# Recognition of a DinB family protein by a nanobody

A glutamate projected from a helix of the target, a DinB family protein from a Poribacteria bacterium, and offered its carboxylate to the hydroxyl groups of a nanobody. Polar and charged residues surrounded it, with a proline-bearing loop and another helix nearby. All structures and outcomes described here came from calculation, with none measured in the laboratory.

Target sequence, possibly a single domain of the protein: MNQTDKNTDERQTNLKIERAISLQMEEIIPKMQELADSYNLSNERSPFRNVLNVATDPGSGIEVTKNYIRYQLGRRGANRMWQDTADGDTTFATALVEKIEELSTDAENIVKSIDSNNPPNKDQIQKVHLRLMQLYLGNLARYQVYLAKEGGNN

Starting nanobody: QVQLVESGGGLVQPGGSLRLSCAASGFTFFKASVYWVRQAPGKGPEWLSHMERYTDITKYTDSVKGRFTISRDNAKNTLYLQMNSLKPDDTAVYYCVALTFGSKVTYYWGQGTQVTVSS

Folding the sequences together gives this model.
């Protein structure tokens, strides 16, 4: 037993959100590439498989994923890309955590754009933030593969 | 503990001005989206103004655009609402609201401050 009219409204809202996410990724991906380009990510051993596994695990979330990335700075044997500061003070790991946090602004704006009658639904914001993080990390992983190949003299 | 404490309400004549303040504590202020919301007697809440986290980009509902100005001082953890050209229809309880992003997304509300616009 379930209400059919509410299911239809929720399905339409979810479709609008997915479209808005896709459109926003067109703006997010170039900025992701700018971040990646500012660090030395040409190492053929990608550090992103395990991060992406953590980010997409059904029991996971934003804070678990951020903590996993921070852990890479502290553990022995971590991929040195995490510690890279390029010409600045900020490690790649810290910069990536900051970008993941900033995606919450995109999540809030996406949810506001679907329902103009305040306030934006906090549970939807949380779901969209998680989805944006997953997409960001997936695209970053693919872009790192490109960078490794293009920089790729052994 | 998250706290939001509004002040600056009171009685004012039509055409007058008031400045509301909201002192915030217990969360990282510049990382929160902040809002002013009012509730007039017998009406639902009206979300008047919004300031985005990080960028401080501001938005206003049509009923207050041009008359009200939201601002914040991140060093003092304080949100402000400057209200000019006040009208009797602006009579309401005004709330400071913060949307925070920690282990879960959460709205926190202040206790409200009364604004009364009357001759």
């Amino acid at each position: 037993m379930n209400q059919t009219d509410k299911n239809t409204d929720e399905r339409q809202t979810n479709l609008k959100i997915e479209r808005a996410i896709s459109l926003q990724m067109e703006e997010i991906i170039p900025k992701m590439q700018e971040l990646a380009d500012s660090y030395n990510l040409s190492n053929e051993r990608s550090p992103f498989r395990n991060v992406l596994n953590v980010a997409t695990d059904p029991g996971s979330g934003i804070e678990v994923t951020k903590n996993y990335i921070r852990y890479q700075l502290g553990r022995r044997g971590a991929n040195r890309m995490w510690q890279d500061t390029a010409d600045g003070d900020t490690t790649f790991a810290t910069a990536l955590v900051e970008k993941i946090e900033e995606l919450s602004t995109d999540a809030e704006n996406i949810v506001k754009s679907i329902d103009s009658n305040n306030p934006p639904n906090k549970d939807q914001i949380q779901k969209v933030h998680l989805r944006l993080m997953q997409l960001y990390l997936g695209n970053l992983a693919r872009y790192q593969v490109y960078l490794a190949k293009e920089g790729g003299n052994n | 503990q998250v706290q939001l404490v509004e002040s600056g309400g009171g009685l004012v004549q039509p055409g007058g001005s008031l400045r509301l303040s909201c002192a915030a504590s217990g969360f990282t202020f510049f990382k929160a989206s902040v809002y002013w919301v009012r509730q007039a007697p017998g009406k639902g809440p009206e979300w008047l103004s919004h300031m985005e986290r990080y960028t401080d980009i501001t938005k206003y509902t049509d009923s207050v655009k041009g008359r009200f100005t939201i601002s914040r001082d991140n060093a003092k953890n304080t949100l402000y609402l400057q209200m000019n050209s006040l009208k009797p229809d602006d009579t309401a309880v005004y709330y400071c609201v913060a949307l925070t992003f920690g282990s879960k997304v959460t709205y926190y509300w202040g206790q409200g401050t009364q604004v009364t616009v009357s001759s």

Residues are numbered sequentially along each chain, without an antibody numbering scheme. The glutamate was the target's E108, approached by the nanobody's first two binding loops, CDR1 and CDR2. CDR3 extended toward target K122, I125 and Q126, while framework residue W47 lay against target P119. Every substitution was in the binder, and each design was made from, and compared with, the best so far: the current lead.

## The helix around E108 and its margins

The first design, S33F+R53T, replaced a CDR1 serine hydrogen-bonded to target E108 and a CDR2 arginine hydrogen-bonded to target S104. It ranked far lower than the start, and no reliable binding arrangement was predicted. Phenylalanine cannot donate a conventional hydrogen bond, and its ring may have been too large for the serine's place, although the effect could not be separated from that of the threonine.

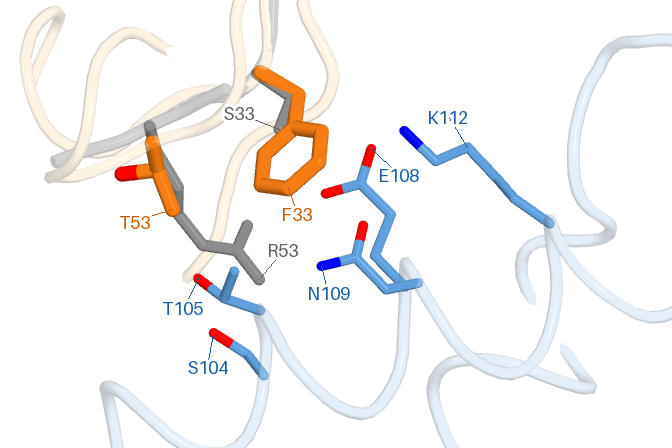
S33F+R53T superposed on the lead's pose near target S104, T105 and E108, with old side chains gray, new ones orange and target residues blue. These views use one predicted model apiece and draw its polar contacts as dashes; the text counts only contacts that most of the models share.

G102S+T106R altered CDR3 residues that only grazed the target, G102 at E63 and T106 at K122. This design ranked lower, with its placement uncertain. Serine may have restricted a backbone that relied on glycine's freedom, or arginine may have been repelled by the target's lysine.

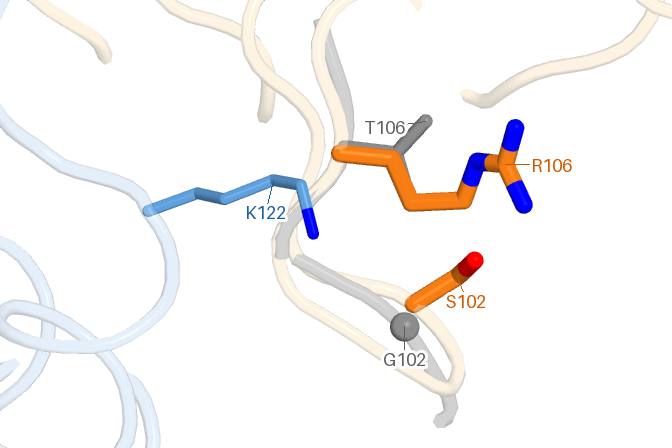
G102S+T106R beside target K122.

In Y35R+R53Y, the hydrogen-bond partners of target E108 and S104 exchanged identities. The ranking fell far below the lead's, and the model could not settle on a complex. Arginine might seem a natural match for glutamate, but a complementary charge helps only if the side chain's length and direction also fit.

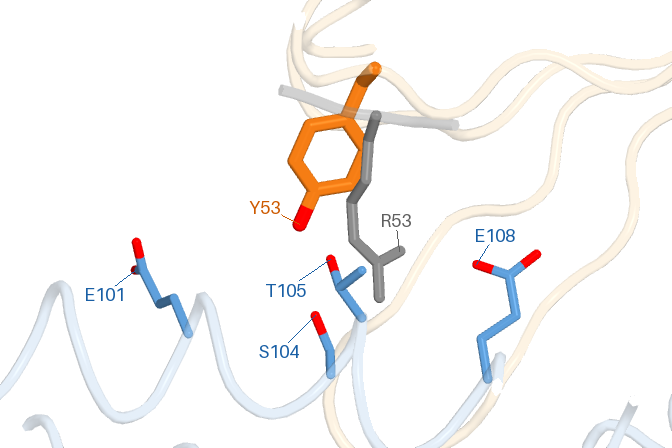
R53Y superposed on the lead's pose near target E101, S104, T105 and E108.

Y35V+H50R changed the same CDR1 tyrosine along with a CDR2 histidine that hydrogen-bonded to both E108 and K112 of the target. It ranked far lower and gave no trustworthy geometry. Histidine can donate and accept hydrogen bonds, which suits a position between an acid and a base. Arginine only donates and would bring positive charge toward the lysine, while valine offered the glutamate no polar group.

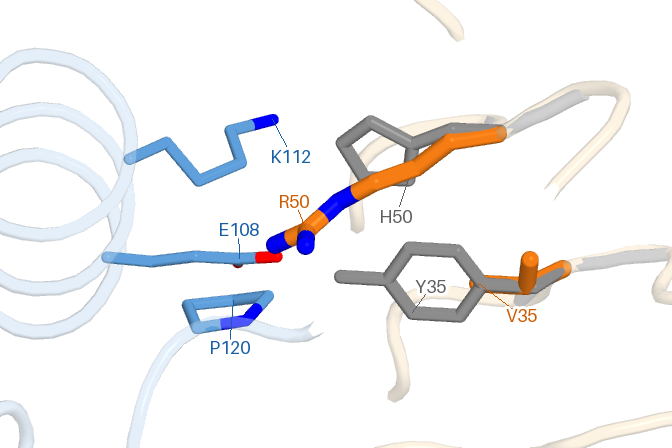
Y35V+H50R superposed on the lead's pose near target E108, K112 and P120.

Next came E52F+R53K+L99W. Binder E52 had brushed target T105, N109 and K112, R53 had bonded to target S104, and L99 of CDR3 had rested against target E108. The result ranked far lower, with no dependable interface. Two new aromatic side chains may have crowded the helix face.

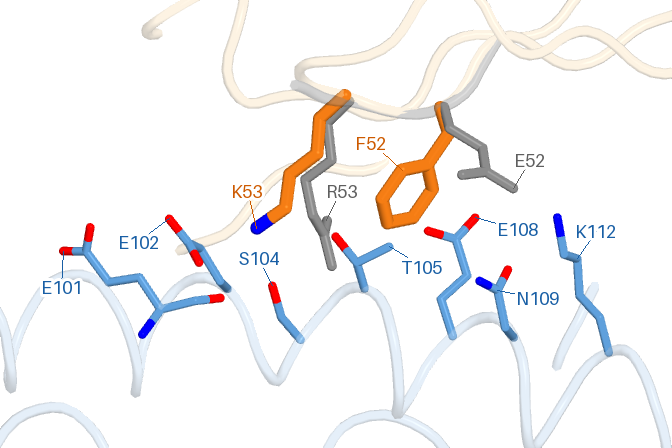
E52F+R53K superposed on the lead's pose along the target helix from E101 to K112.

## CDR1 and CDR3 across the site

Y35F+V105I removed the hydroxyl that bonded to target E108 and enlarged a CDR3 valine. That valine had nestled against target K122, I125 and Q126, with a backbone hydrogen bond to the last. Even this conservative pair ranked lower, and its docking was uncertain. Either the missing hydroxyl or isoleucine's extra carbon could have been responsible.

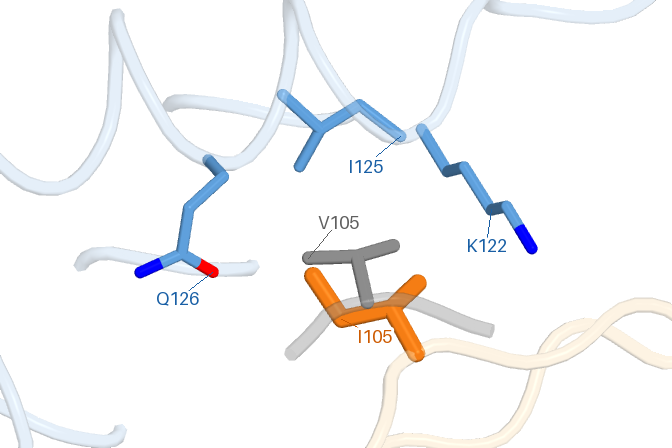
V105I beside target K122, I125 and Q126.

Y35L+G102A again replaced the tyrosine at target E108, now together with the glycine that skirted target E63. It ranked far lower, and the nanobody could not be placed with confidence. Leucine lacked both ring and hydroxyl, whereas the phenylalanine in the previous, milder decline had kept the ring. Shape may therefore have mattered too, though the accompanying substitutions differed.

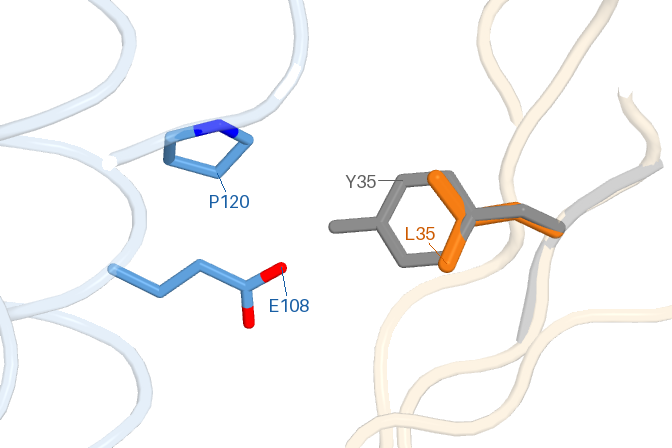
Y35L superposed on the lead's pose near target E108 and P120.

Y35I+S103T paired another replacement of that tyrosine with one at CDR3 S103, whose backbone hydrogen-bonded to target Q126. A far lower ranking followed, without a credible complex. Isoleucine could not bond to the glutamate, and threonine's branch might have disturbed the loop conformation that presented the backbone.

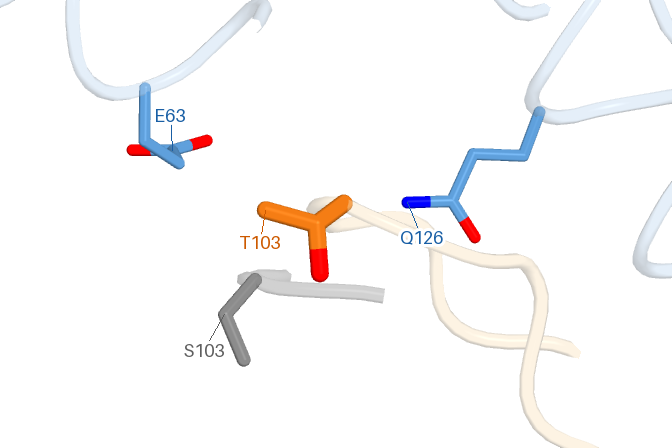
S103T superposed on the lead's pose near target E63 and Q126.

K31N+S33Y acted within CDR1, where K31 formed a salt bridge with target E101 and S33 bonded to target E108. The design ranked far lower, its binding mode unresolved. Asparagine gave up the charge, and tyrosine held its hydroxyl much farther from the backbone than serine did. Together with S33F, this suggested limited room at position 33.

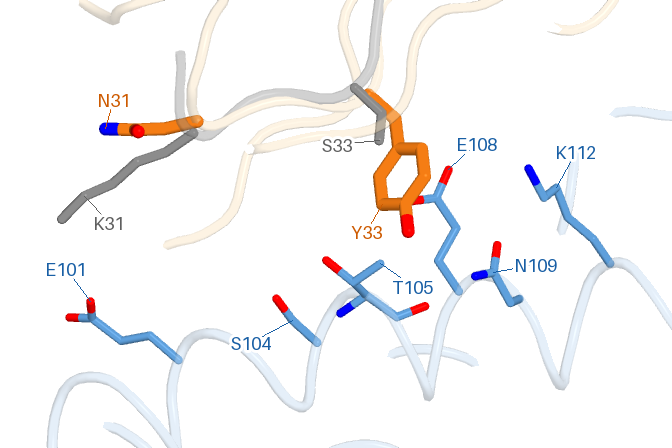
K31N+S33Y superposed on the lead's pose near target E101, S104 and E108.

L99E+Y107I changed both ends of CDR3. L99 had lain against target E108, while Y107 had leaned on target K122 and hydrogen-bonded to the backbone of target P120. It too ranked far lower and yielded no convincing structure. Placing one carboxylate against another was a plausible cause, though the tyrosine's replacement may have contributed.

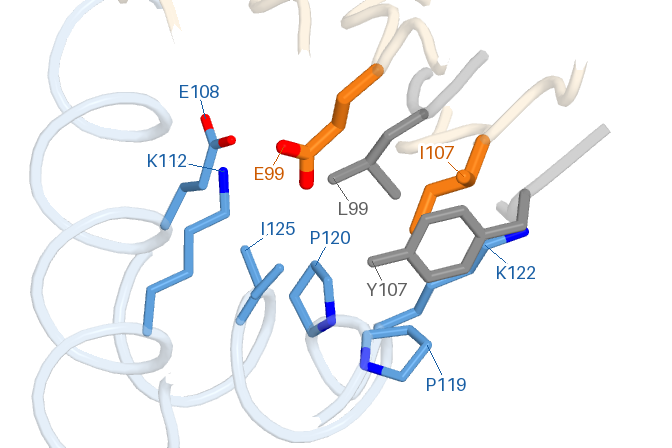
L99E+Y107I among target E108, P119, P120, K122 and I125.

## CDR3 along K122, I125 and Q126

V34N+V105P combined a CDR1 position that had no persistent target contact with the valine lying against target K122, I125 and Q126. The design ranked far higher and became the current lead. N34 made no lasting contact either, and P105 kept the valine's packing partners but lost the backbone hydrogen bond to Q126, as proline has no amide hydrogen.

Elsewhere, binder R53 gained a salt bridge with target E108 and packing against target T105. The hydrogen bonds from binder Y35 to E108 and binder H50 to K112 disappeared, as did L99's close packing with E108. Proline may have stiffened CDR3, or asparagine may have adjusted the structure beneath the binding surface. The contacts did not reveal which.

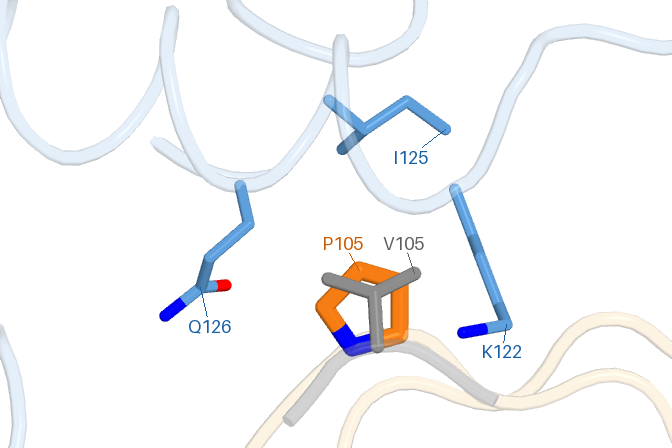
V105P beside target K122, I125 and Q126.

L99I+F101Y+S103T made modest changes in CDR3. In the new lead, L99 lightly contacted target E108, P120 and I125, F101 pressed against E108, and S103 rested on target E63. The trio ranked far lower, leaving the docking in doubt. Branching next to the backbone at positions 99 and 103, or an added hydroxyl at 101, may have spoiled a close fit.

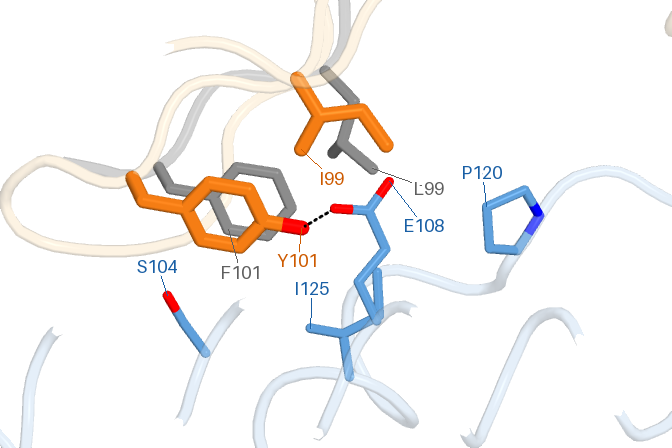
L99I+F101Y near target S104, E108, P120 and I125.

F29L+F30Y+P105V changed two CDR1 phenylalanines that lacked stable target contacts and reverted the proline lying against target K122, I125 and Q126. This ranked far lower. L29 and Y30 still made no steady contact, while valine kept the packing and recovered its backbone bond to Q126.

The binder's Y35 and H50 regained their bonds to target E108 and K112, and its E52 met target T105. However, the salt bridges from binder E52 to K112 and binder R53 to E108 were lost, along with R53's bond to the backbone of target S104. Those losses, or altered support for CDR1, may have outweighed the gains, so the reversion alone could not be blamed.

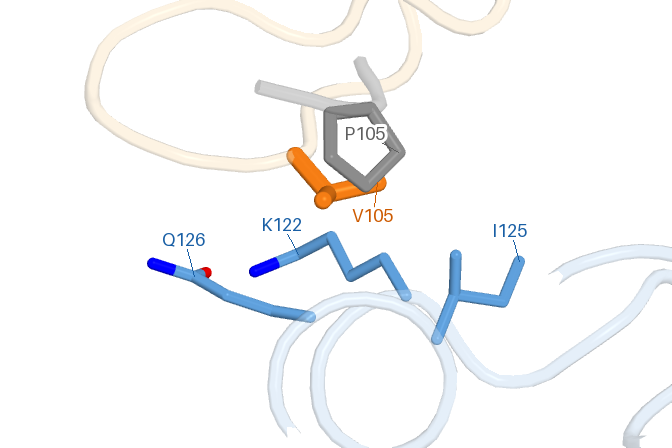
P105V beside target K122, I125 and Q126.

## CDR2 at T105 and CDR3 at P119

R53L+T55S replaced a well-connected arginine, which hydrogen-bonded to target S104 and T105, lay against T105 and formed a salt bridge with E108. Binder T55 had no regular target partner. The design ranked higher and took over as the current lead.

L53 rested against target T105 and bonded to it through the binder backbone, while S55 stayed free of steady contact. Binder Y35, H50 and E52 gained hydrogen bonds to target E108, K112 and N109, respectively. E52 lost its salt bridge, and packing lapsed between binder F101 and target E108 and between binder P105 and target K122. Removing the long arginine may have let neighboring polar groups settle against the helix.

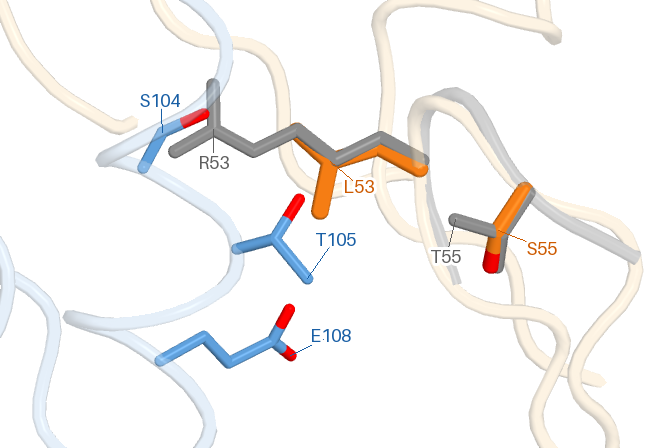
R53L+T55S near target S104, T105 and E108, with the old binder superposed on the new pose.

L53A+P105V+Y107L trimmed the leucine at target T105 and replaced the proline, by then resting only on target Q126. It also exchanged the tyrosine that lay against target P119 and K122 and bonded to the backbone of P120. The combination ranked higher, and all three substitutions were carried forward.

A53 retained the backbone bond to target T105, which required no long side chain. V105 spread across target K122, I125 and Q126, and L107 kept only the contact with P119, a suitably nonpolar partner. Binder Y35 added a bond to target K112, and binder L99 reached target K122. Valine had now appeared in both a decline and an advance, suggesting that its value depended on the rest of the binder.

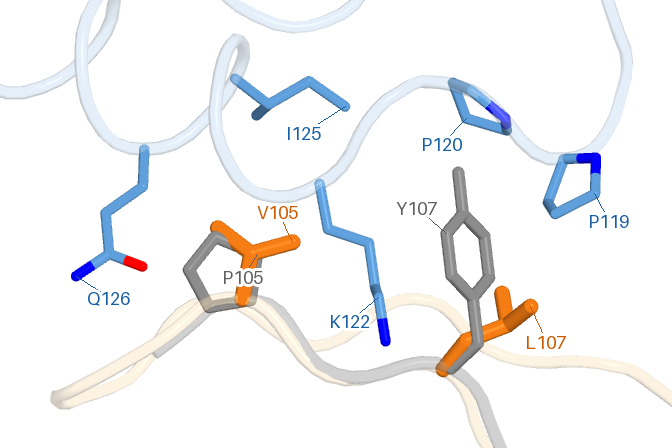
P105V+Y107L near target P119, P120, K122, I125 and Q126.

Y54V+L107D replaced a CDR2 ring lying across target E101 and E102 and the leucine on target P119. It ranked far lower. V54 no longer held contact with the target. D107 left P119 to form a salt bridge with target K122, and binder L99 lost its packing against E108 and K122. The new ion pair apparently did not repay the lost packing, perhaps because charged groups give up favorable hydration when they meet.

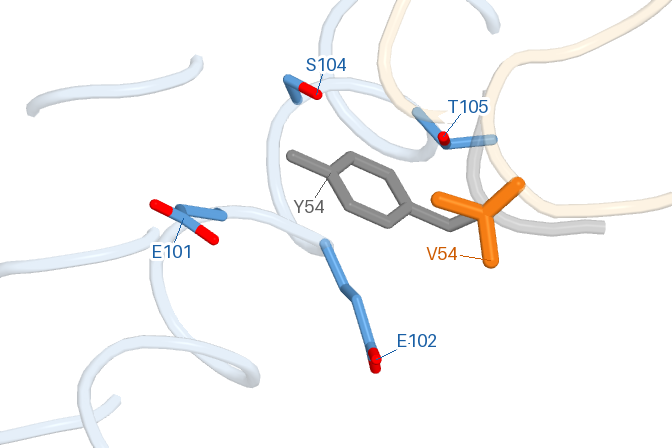
Y54V near target E101, E102, S104 and T105.

## The polar contacts of CDR1

K31D+T106V changed residues with only glancing contacts, K31 at target E101 and T106 at target K122. The ranking was far lower, and no secure placement emerged. Aspartate would have faced an acidic patch with like charge, a possible penalty even without close contact, though the valine's share was unknown.

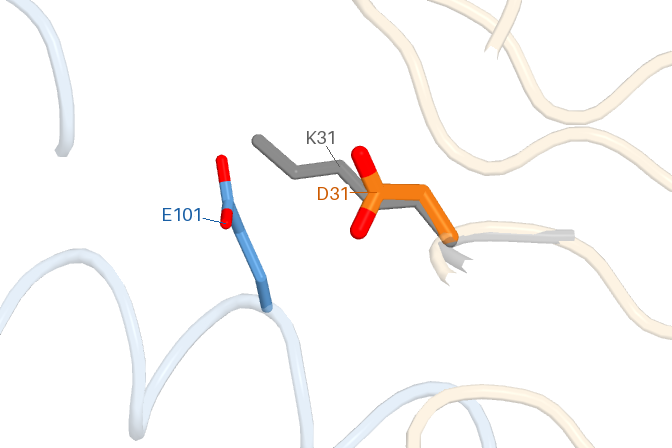
K31D superposed on the lead's pose beside target E101.

Y35Q+S103N replaced the tyrosine now bonded to both E108 and K112 of the target, and the serine whose backbone bonded to target Q126. This design ranked far lower, with no reliable model of the complex. Glutamine can donate and accept hydrogen bonds, but it probably lacked the reach and rigidity of tyrosine. Asparagine may also have unsettled CDR3.

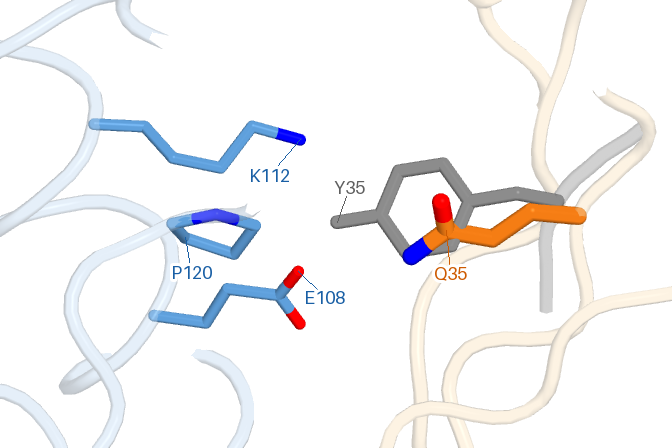
Y35Q superposed on the lead's pose near target E108, K112 and P120.

## The assembled interface

The best design overall was the lead produced by L53A+P105V+Y107L. It differed from the start by V34N+R53A+T55S+Y107L, with position 105 back at valine. It ranked far higher than the starting nanobody, and its interface was predicted with confidence.

Final nanobody: QVQLVESGGGLVQPGGSLRLSCAASGFTFFKASNYWVRQAPGKGPEWLSHMEAYSDITKYTDSVKGRFTISRDNAKNTLYLQMNSLKPDDTAVYYCVALTFGSKVTLYWGQGTQVTVSS

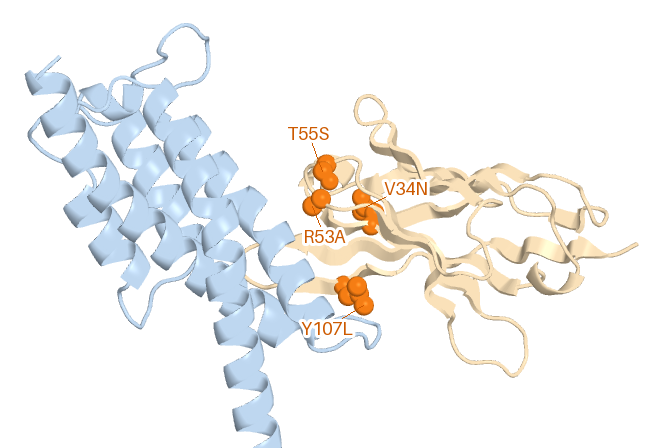
The whole final complex, with the target pale blue, the binder pale orange and side chains that differ from the start as orange spheres.

The predictions favored neutral hydrogen-bonding groups at the target's E108 and K112: a small serine at binder position 33, tyrosine at 35 and histidine at 50. Every design that replaced Y35 ranked lower, although one lead advanced while losing its bond to E108. Beside these, binder E52 bonded to target N109, and alanine at 53 sufficed for a backbone bond to target T105.

Around this polar center, the models favored aromatic and aliphatic packing. Binder Y54 covered target E101 and E102, while binder W47 and L107 met the target loop at P119. In CDR3, L99 lay against target E108 and K122, F101 against S104 and I125, and V105 against K122, I125 and Q126, with the backbone of binder S103 bonding to Q126. Proline also served at binder position 105, and N34 and S55 were retained without steady contacts.

The predictions argued against large rings at binder position 33, acids at 31 or 99, replacement of G102 or S103, and giving up packing for a salt bridge at 107. Because substitutions always came in groups, these preferences remained inferences rather than isolated effects.